# Mutating a minibinder against an Actinoplanes peptidase inhibitor family I36 protein

Target sequence: MMLTAVAGVGSTLVASPASAHPVSWGWSDNHTLCTQSWCVRNGNVVRMWQAILWVDGFDNGQGTGFIDGGYGTNTHNQTFQYQYTYIGDNQSDGEVGPITWGFAQRFCDDWISGSYTYYVYCGQPSGTRTMQMRENRSTGEWSFVNPRTGAWTGSSH

Starting binder: RRVRFSSAEKAILEFLAALMAALGGEDDDDEDDLRARAGGSSSSSRSPLRREANELFQEFAAELVRRRQ

Modelled complex:
Amino acid sequence: MMLTAVAGVGSTLVASPASAHPVSWGWSDNHTLCTQSWCVRNGNVVRMWQAILWVDGFDNGQGTGFIDGGYGTNTHNQTFQYQYTYIGDNQSDGEVGPITWGFAQRFCDDWISGSYTYYVYCGQPSGTRTMQMRENRSTGEWSFVNPRTGAWTGSSH
Amino acid sequence: RRVRFSSAEKAILEFLAALMAALGGEDDDDEDDLRARAGGSSSSSRSPLRREANELFQEFAAELVRRRQ
């Protein structure tokens, strides 16, 4: 019940005008990312995850070139290393599920400005990399500044 | 970990965020096409400035975090 429901009682109010398949509000119920066909494995939500990995130094040695929007073997392997390093052995499967998404949803600071809550996403343990993110206060939709391009990038599929 | 930036620091971060938005598009799928045209990487004048503003944001934010640890 985070969204202010449009009045319209007795009609369907779930028709948000947001982009198809955005990351919204809490991340732990986000799309599962993996290499398999039943996962989301392409698009801006994958770029979002790759950017998170990049912030923490899990970039397959490619720098921002790692953020290519495709969940393949390299992203699988870096996700495994992220999980093994920060979360635990029993979560190291190279797939981004509820626990991995939930763990990753953490920020150095935040502030409200206009329609958004803005966040600074900081690397561990040094903080040598950062990424700006924001959440739309009306829809909960997340966006991030793609470290590779500097562009605000929606989290749509 | 949480860090609390001052109001002045947040204003600078907001300015850099607004600058990045003003200098570029919201979806970067087309950036791969520009890179694919390889060799001649001077096709868009706004992308270099947007990337520079992003680098300033990243460096400024990282420095603020380091000072508070």

All structures and binding effects here are computed predictions, not experimental findings.

## Candidate 1: E26→Y + F57→L

The binder's loop residue E26 grazes target W152, while F57 in helix 3 rests against target Q132. There is reason to expect that this pair weakens binding.

Y26 settles against W152, but L57 nearly loses Q132 and the binder shifts position. The added aromatic contact apparently does not make up for these changes. The starting design remains the baseline.

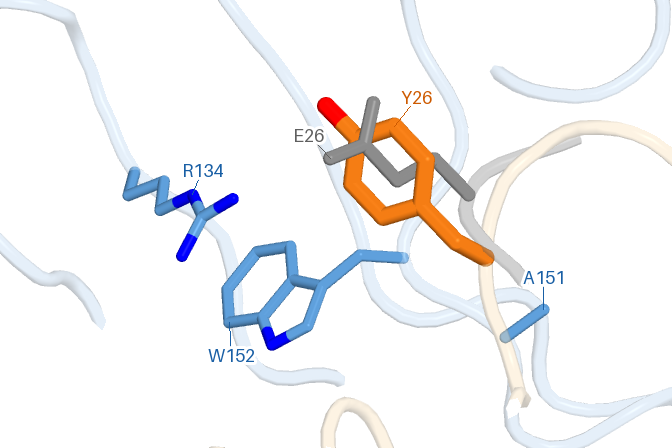
E26→Y with target R134, A151 and W152; close-ups show the old side chain in gray, the new in orange and target residues in blue. In every panel, a dashed line is a polar contact in that particular model; the text follows the consensus of the predictions, so the two can differ.

## Candidate 2: R35→K + R51→V

Binder R35 in helix 2 has no lasting target contact, and R51 in helix 3 lies against target T149. Predicted affinity for this variant goes down.

K35 stays clear of the target, and V51 hardly reaches T149. Binder R50 and A17 lose their hydrogen bonds to target T149 and W152. Valine may be too short to support this edge of the interface.

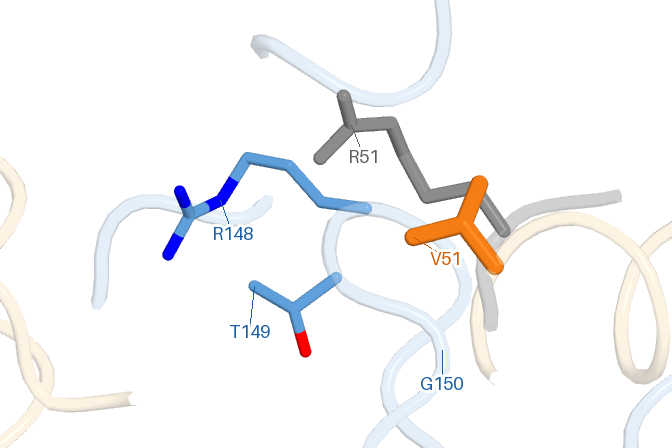
R51→V with target R148, T149 and G150.

## Candidate 3: A17→Q + R51→Q

Binder A17 in helix 1 touches target W152 and hydrogen-bonds to it through its own backbone; R51 meets target T149. Modelled in complex, the variant seems no different as a binder.

Q17 trades W152 for target Y118 and Q132. Q51 keeps T149 and adds hydrogen bonds to the target backbone at P147 and G150, but binder R2 loses its salt bridge to target D110. Gains and losses plausibly cancel, and the baseline stays.

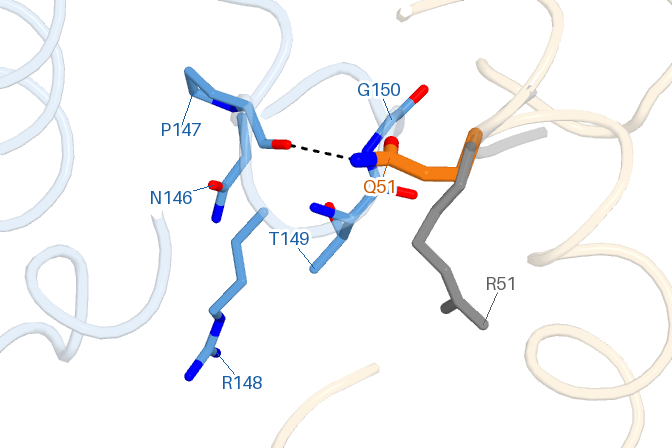
R51→Q with the target stretch from N146 to G150.

## Candidate 4: A17→L + D28→K

Binder A17 sits against target W152, and the loop residue D28 brushes target A151. This pair is flagged as probably far looser than the baseline.

No reliable bound arrangement emerges, so there are no new contacts to read. Branched leucine might crowd W152 where flexible glutamine could turn away, but the charge reversal at 28 could equally be responsible.

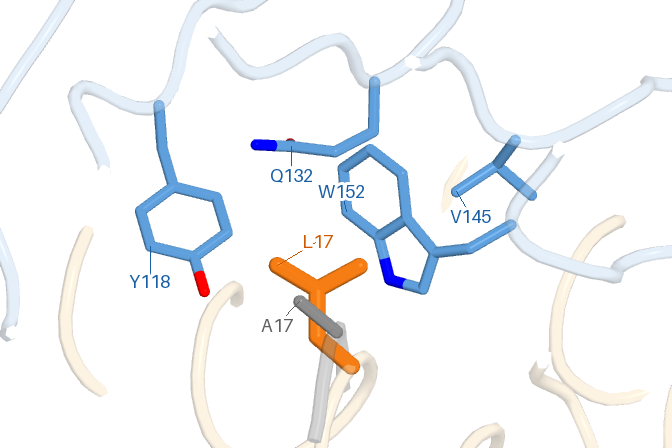
A17→L with target Y118, Q132, V145 and W152.

## Candidate 5: F5→G + R50→T

In the binder's opening loop, F5 contacts target D109 and V120, and its backbone hydrogen-bonds to D109. R50 in helix 3 bonds to the target backbone at T149 and lies across G150 and A151. Bearing these mutations, the binder is predicted to bind much less strongly.

The complex cannot be modelled with confidence. Glycine removes a ring and loosens the backbone, while threonine lacks arginine's reach, so two separate anchors may be lost together.

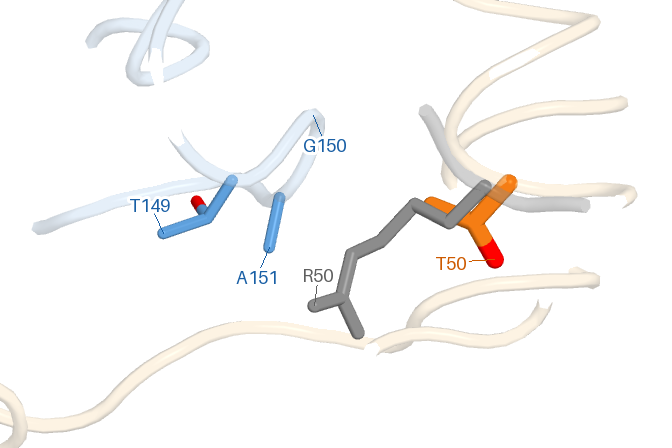
R50→T with target T149, G150 and A151.

## Candidate 6: A21→I + D29→E + R51→Y

Binder A21 in helix 1 skims target W152, loop residue D29 forms a salt bridge with target R47, and R51 contacts target T149. Should the binder carry all three mutations, its affinity is expected to fall.

I21 makes only glancing contacts, and Y51 keeps T149. E29 loses the salt bridge despite retaining its charge, and binder A17 and N54 lose hydrogen bonds. These polar losses may explain the decline.

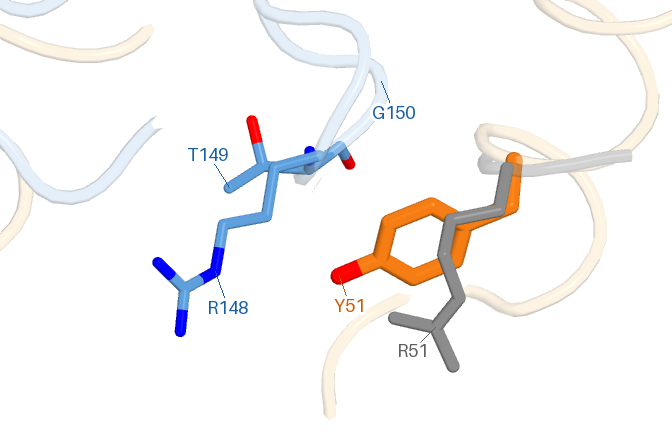
R51→Y with target R148, T149 and G150.

## Candidate 7: M20→I + G24→Q

In binder helix 1, M20 leans on target V145, while G24 makes no stable contact. There is reason to expect that this pair strengthens binding.

I20 touches both V145 and target W152. Q24 covers target A151 and W152 and hydrogen-bonds to the W152 backbone. The pair probably helps by enclosing the tryptophan more fully, and replacing glycine may also steady the helix. This becomes the baseline.

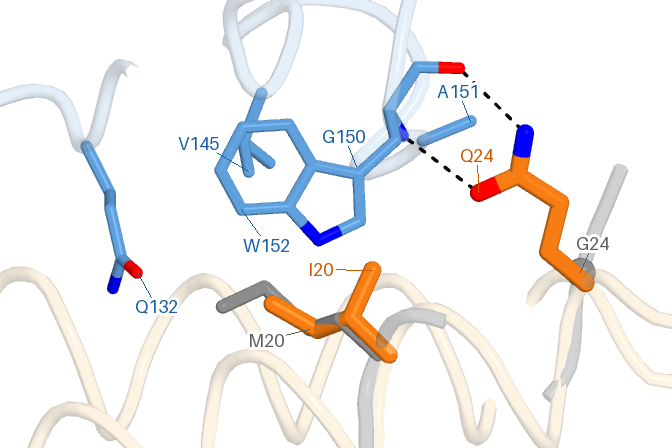
M20→I + G24→Q with target Q132, V145, G150, A151 and W152.

## Candidate 8: R1→Y + N54→Q + R66→I

Binder R1 lightly touches target F107, C108 and G123 to P125. In helix 3, N54 rests on target V145 and G150, and R66 grazes target T128. Predicted affinity drops sharply.

Y1 just reaches C108, Q54 keeps the same partners, and I66 loses contact. Such modest changes do not explain so large a drop, though removing two positive charges may matter.

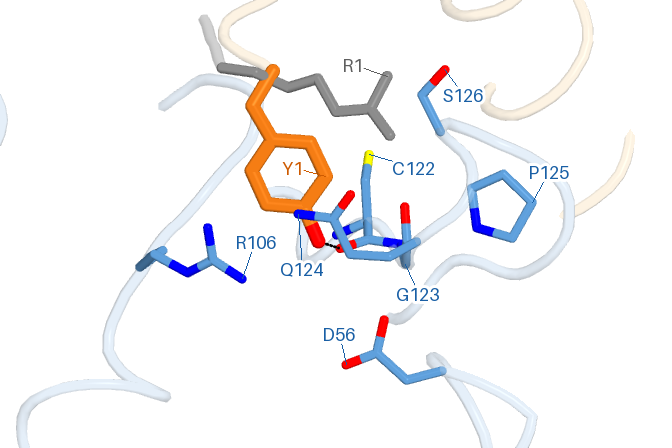
R1→Y with target D56, R106 and C122 to S126.

## Candidate 9: K10→R + F57→H

Binder K10 in helix 1 pairs with target D109 and lies along W111, while F57 contacts target V120 and Q132. In the modelled complex, the variant appears to be a stronger binder.

R10 preserves both contacts, and its flat, charged tip is well suited to an acid beside an aromatic ring. H57 gives up V120 but hydrogen-bonds to Q132. Either change could supply the gain, and both enter the baseline.

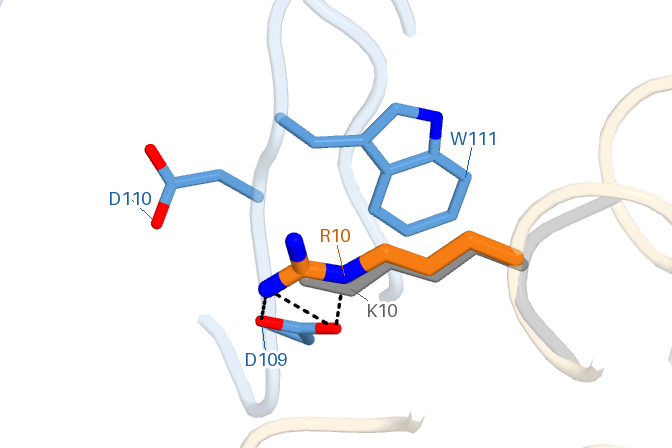
K10→R with target D109, D110 and W111.

## Candidate 10: L13→F + D28→E + N54→M

Binder L13 in helix 1 contacts target W111, D28 has no steady partner, and N54 meets target V145 and G150. This combination is predicted to bind far more loosely than the baseline.

F13 adds target V120, E28 remains free, and M54 exchanges V145 for target T149. Binder H57 loses its hydrogen bond to target Q132. The larger neighbors may disturb the histidine, although one lost bond hardly accounts for the whole decline.

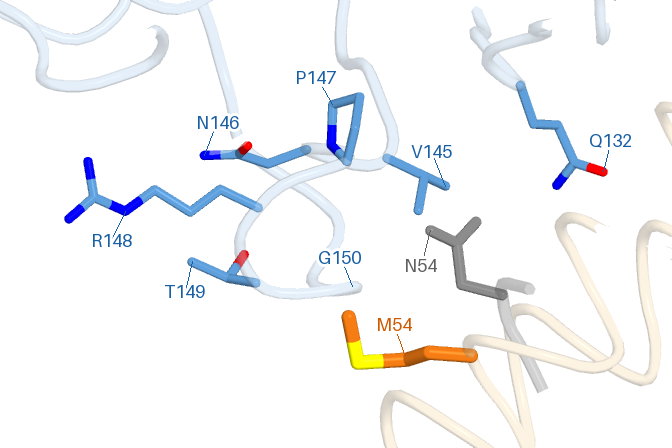
N54→M with target Q132 and V145 to G150.

## Candidate 11: R10→Y + H57→Y + A62→N

Binder R10 bridges to target D109 beside W111, H57 bonds to target Q132, and A62 in helix 3 skims target G127 and T130. With these mutations, the binder is expected to hold the target much less strongly.

Y10 replaces the salt bridge with a hydrogen bond, and Y57 touches Q132 without bonding. N62 gains hydrogen bonds to target T128 and T130, but binder Q58 and A61 lose their contacts with T130. The new bonds seemingly cannot offset the lost charge pair and altered helix contacts.

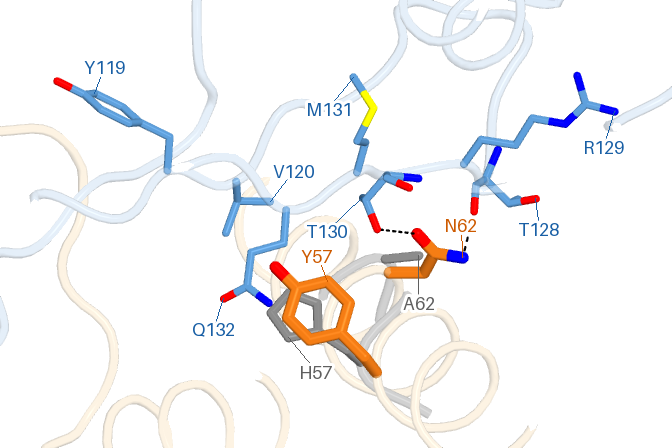
A62→N + H57→Y with target Y119, V120 and T128 to Q132.

## Candidate 12: E14→W + R50→L + N54→Q

Binder E14 in helix 1 hydrogen-bonds to target W111 and S113 and touches Y118. R50 bonds to the target backbone at T149 and G150, and N54 contacts target V145 and G150. If the binder carries this trio, its predicted affinity falls steeply.

No dependable complex results. Tryptophan may be too bulky at 14, and leucine cannot reproduce arginine's hydrogen bonds. N54→Q also recurs from candidate 8, leaving all three suspect.

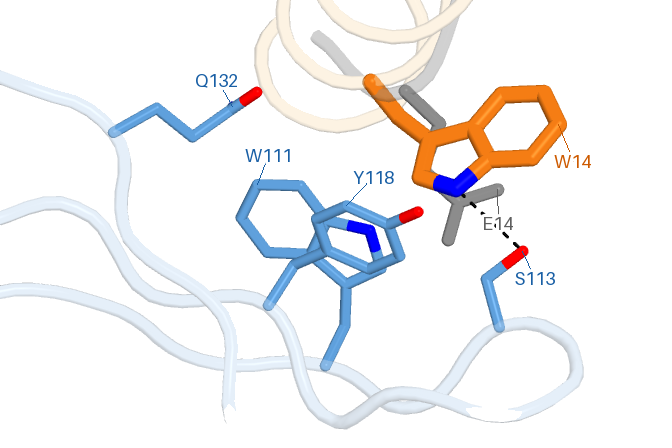
E14→W with target W111, S113, Y118 and Q132.

## Candidate 13: R2→V + L13→Q

The binder's loop residue R2 forms a salt bridge with target D110, and L13 presses against target W111. There is reason to expect much weaker binding from this pair.

The binder's placement becomes uncertain. Valine removes the charge, and glutamine puts a polar group against an aromatic face. Candidate 3 loses the same salt bridge with no net penalty, which tentatively points toward position 13.

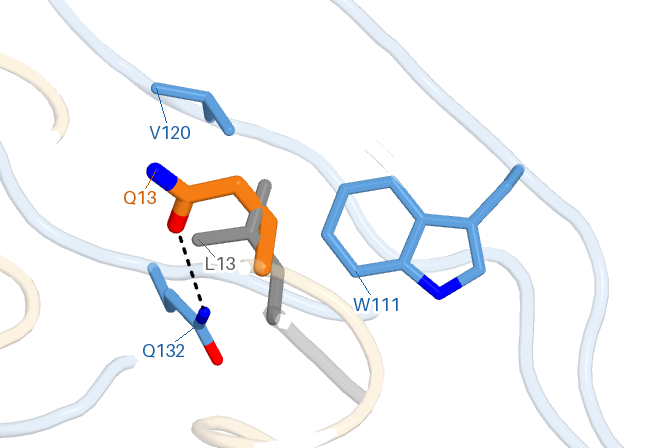
L13→Q with target W111, V120 and Q132.

## Candidate 14: E14→T + P48→R + H57→A

Binder E14 contacts target W111, S113 and Y118, P48 in helix 3 has no regular partner, and H57 bonds to target Q132. Predicted affinity goes up.

T14 keeps only a hydrogen bond to W111, R48 stays unengaged, and A57 scarcely touches the target. Binder A17 gains target Y118. The contacts alone do not explain the improvement; smaller side chains may allow a closer fit, or removing proline may favor the helix. All three join the baseline.

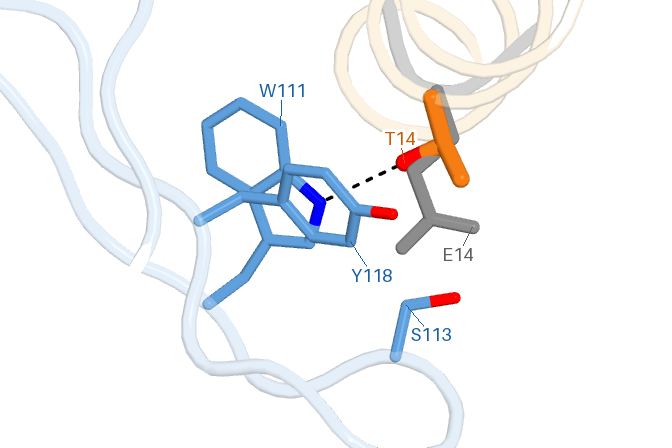
E14→T with target W111, S113 and Y118.

## Candidate 15: L13→F + A21→E + N54→M

Binder L13 contacts target W111, A21 grazes target W152, and N54 sits on target V145 and G150. As modelled, this variant seems to bind about as well as the baseline.

F13 adds target V120, E21 forms a salt bridge with target R134, and M54 adds target P147, without net benefit. F13 and M54 also appear in candidate 10, so its decline may reflect D28→E or the different background, including H57. The baseline is kept.

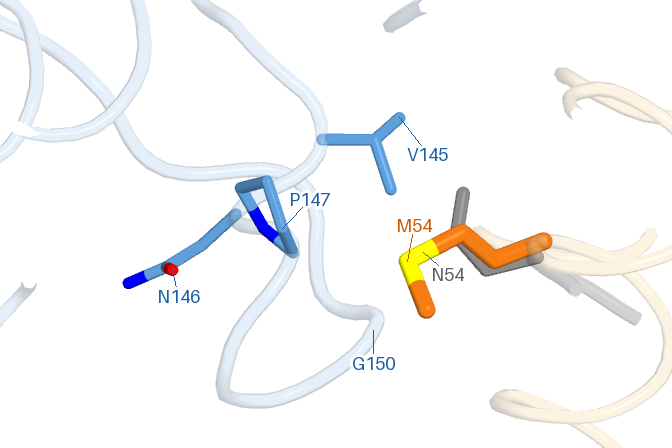
N54→M with target V145, N146, P147 and G150.

## Candidate 16: D27→P + D32→E

Neither binder D27, in a loop, nor D32, in helix 2, makes lasting contact with the target. The pair is flagged as probably indistinguishable from the baseline in affinity.

Both replacements also stay off the interface, which likely explains the tolerance. Neither is carried forward.

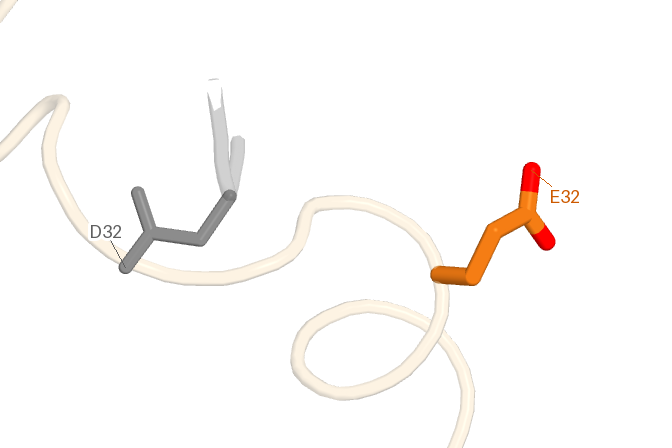
D32→E, with the old binder overlaid on the new pose and no target residue near enough to draw.

## Candidate 17: N54→M + V65→I

In binder helix 3, N54 contacts target V145 and G150, and V65 contacts target C108 and G127. Bearing these mutations, the binder is predicted to bind with essentially unchanged strength.

M54 again adds target P147, and I65 extends to target C122 and S126. These patches may already be adequately covered, so the baseline stands.

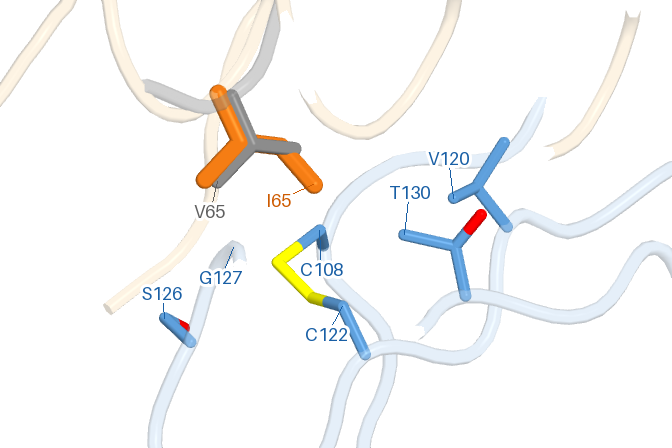
V65→I with target C108, V120, C122, S126, G127 and T130.

## The resulting design and what the target favors

The best design is candidate 14, which is confidently modelled and predicted to bind far better than the start. It carries K10→R, E14→T, M20→I, G24→Q, P48→R and F57→A, the last by way of histidine.

Final binder: RRVRFSSAERAILTFLAALIAALQGEDDDDEDDLRARAGGSSSSSRSRLRREANELAQEFAAELVRRRQ

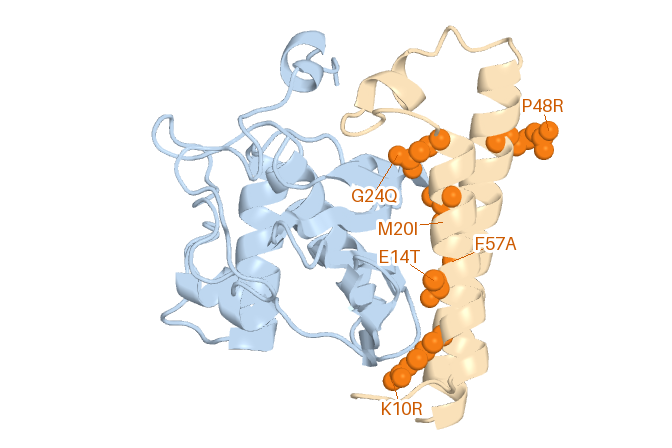
The whole final complex, with the target pale blue, the binder pale orange and side chains that differ from the start as orange spheres.

Because mutations come in groups, individual preferences remain inferences. Along the target strand from C108 to W111, the predictions favor positive charges at binder positions 2 and 10, facing D110 and D109. Binder V3 pairs its backbone with target C108, and F5 covers target V120. Target W111 suits a hydrophobic residue at binder position 13 and a small hydrogen-bonding one at 14.

Around target W152, the favored binder combination is alanine at 17, isoleucine at 20 and glutamine at 24. Binder R50 reaches the target backbone at T149, supported by a long polar residue at 51. Position 54 accepts asparagine or methionine in the final background, alanine suffices at 57, and valine or isoleucine serves at 65.

The predictions argue against stripping the side chain from binder F5, shortening R50, removing the charge at 10, making 13 polar, or placing bulky hydrophobic residues at 14 or 17. N54→Q and changes at D28 also warrant caution, since they appear only in much poorer candidates. The favored binder keeps its charge pairs and fits closely around the target's W111 and W152; extra contacts alone do not reliably raise predicted affinity.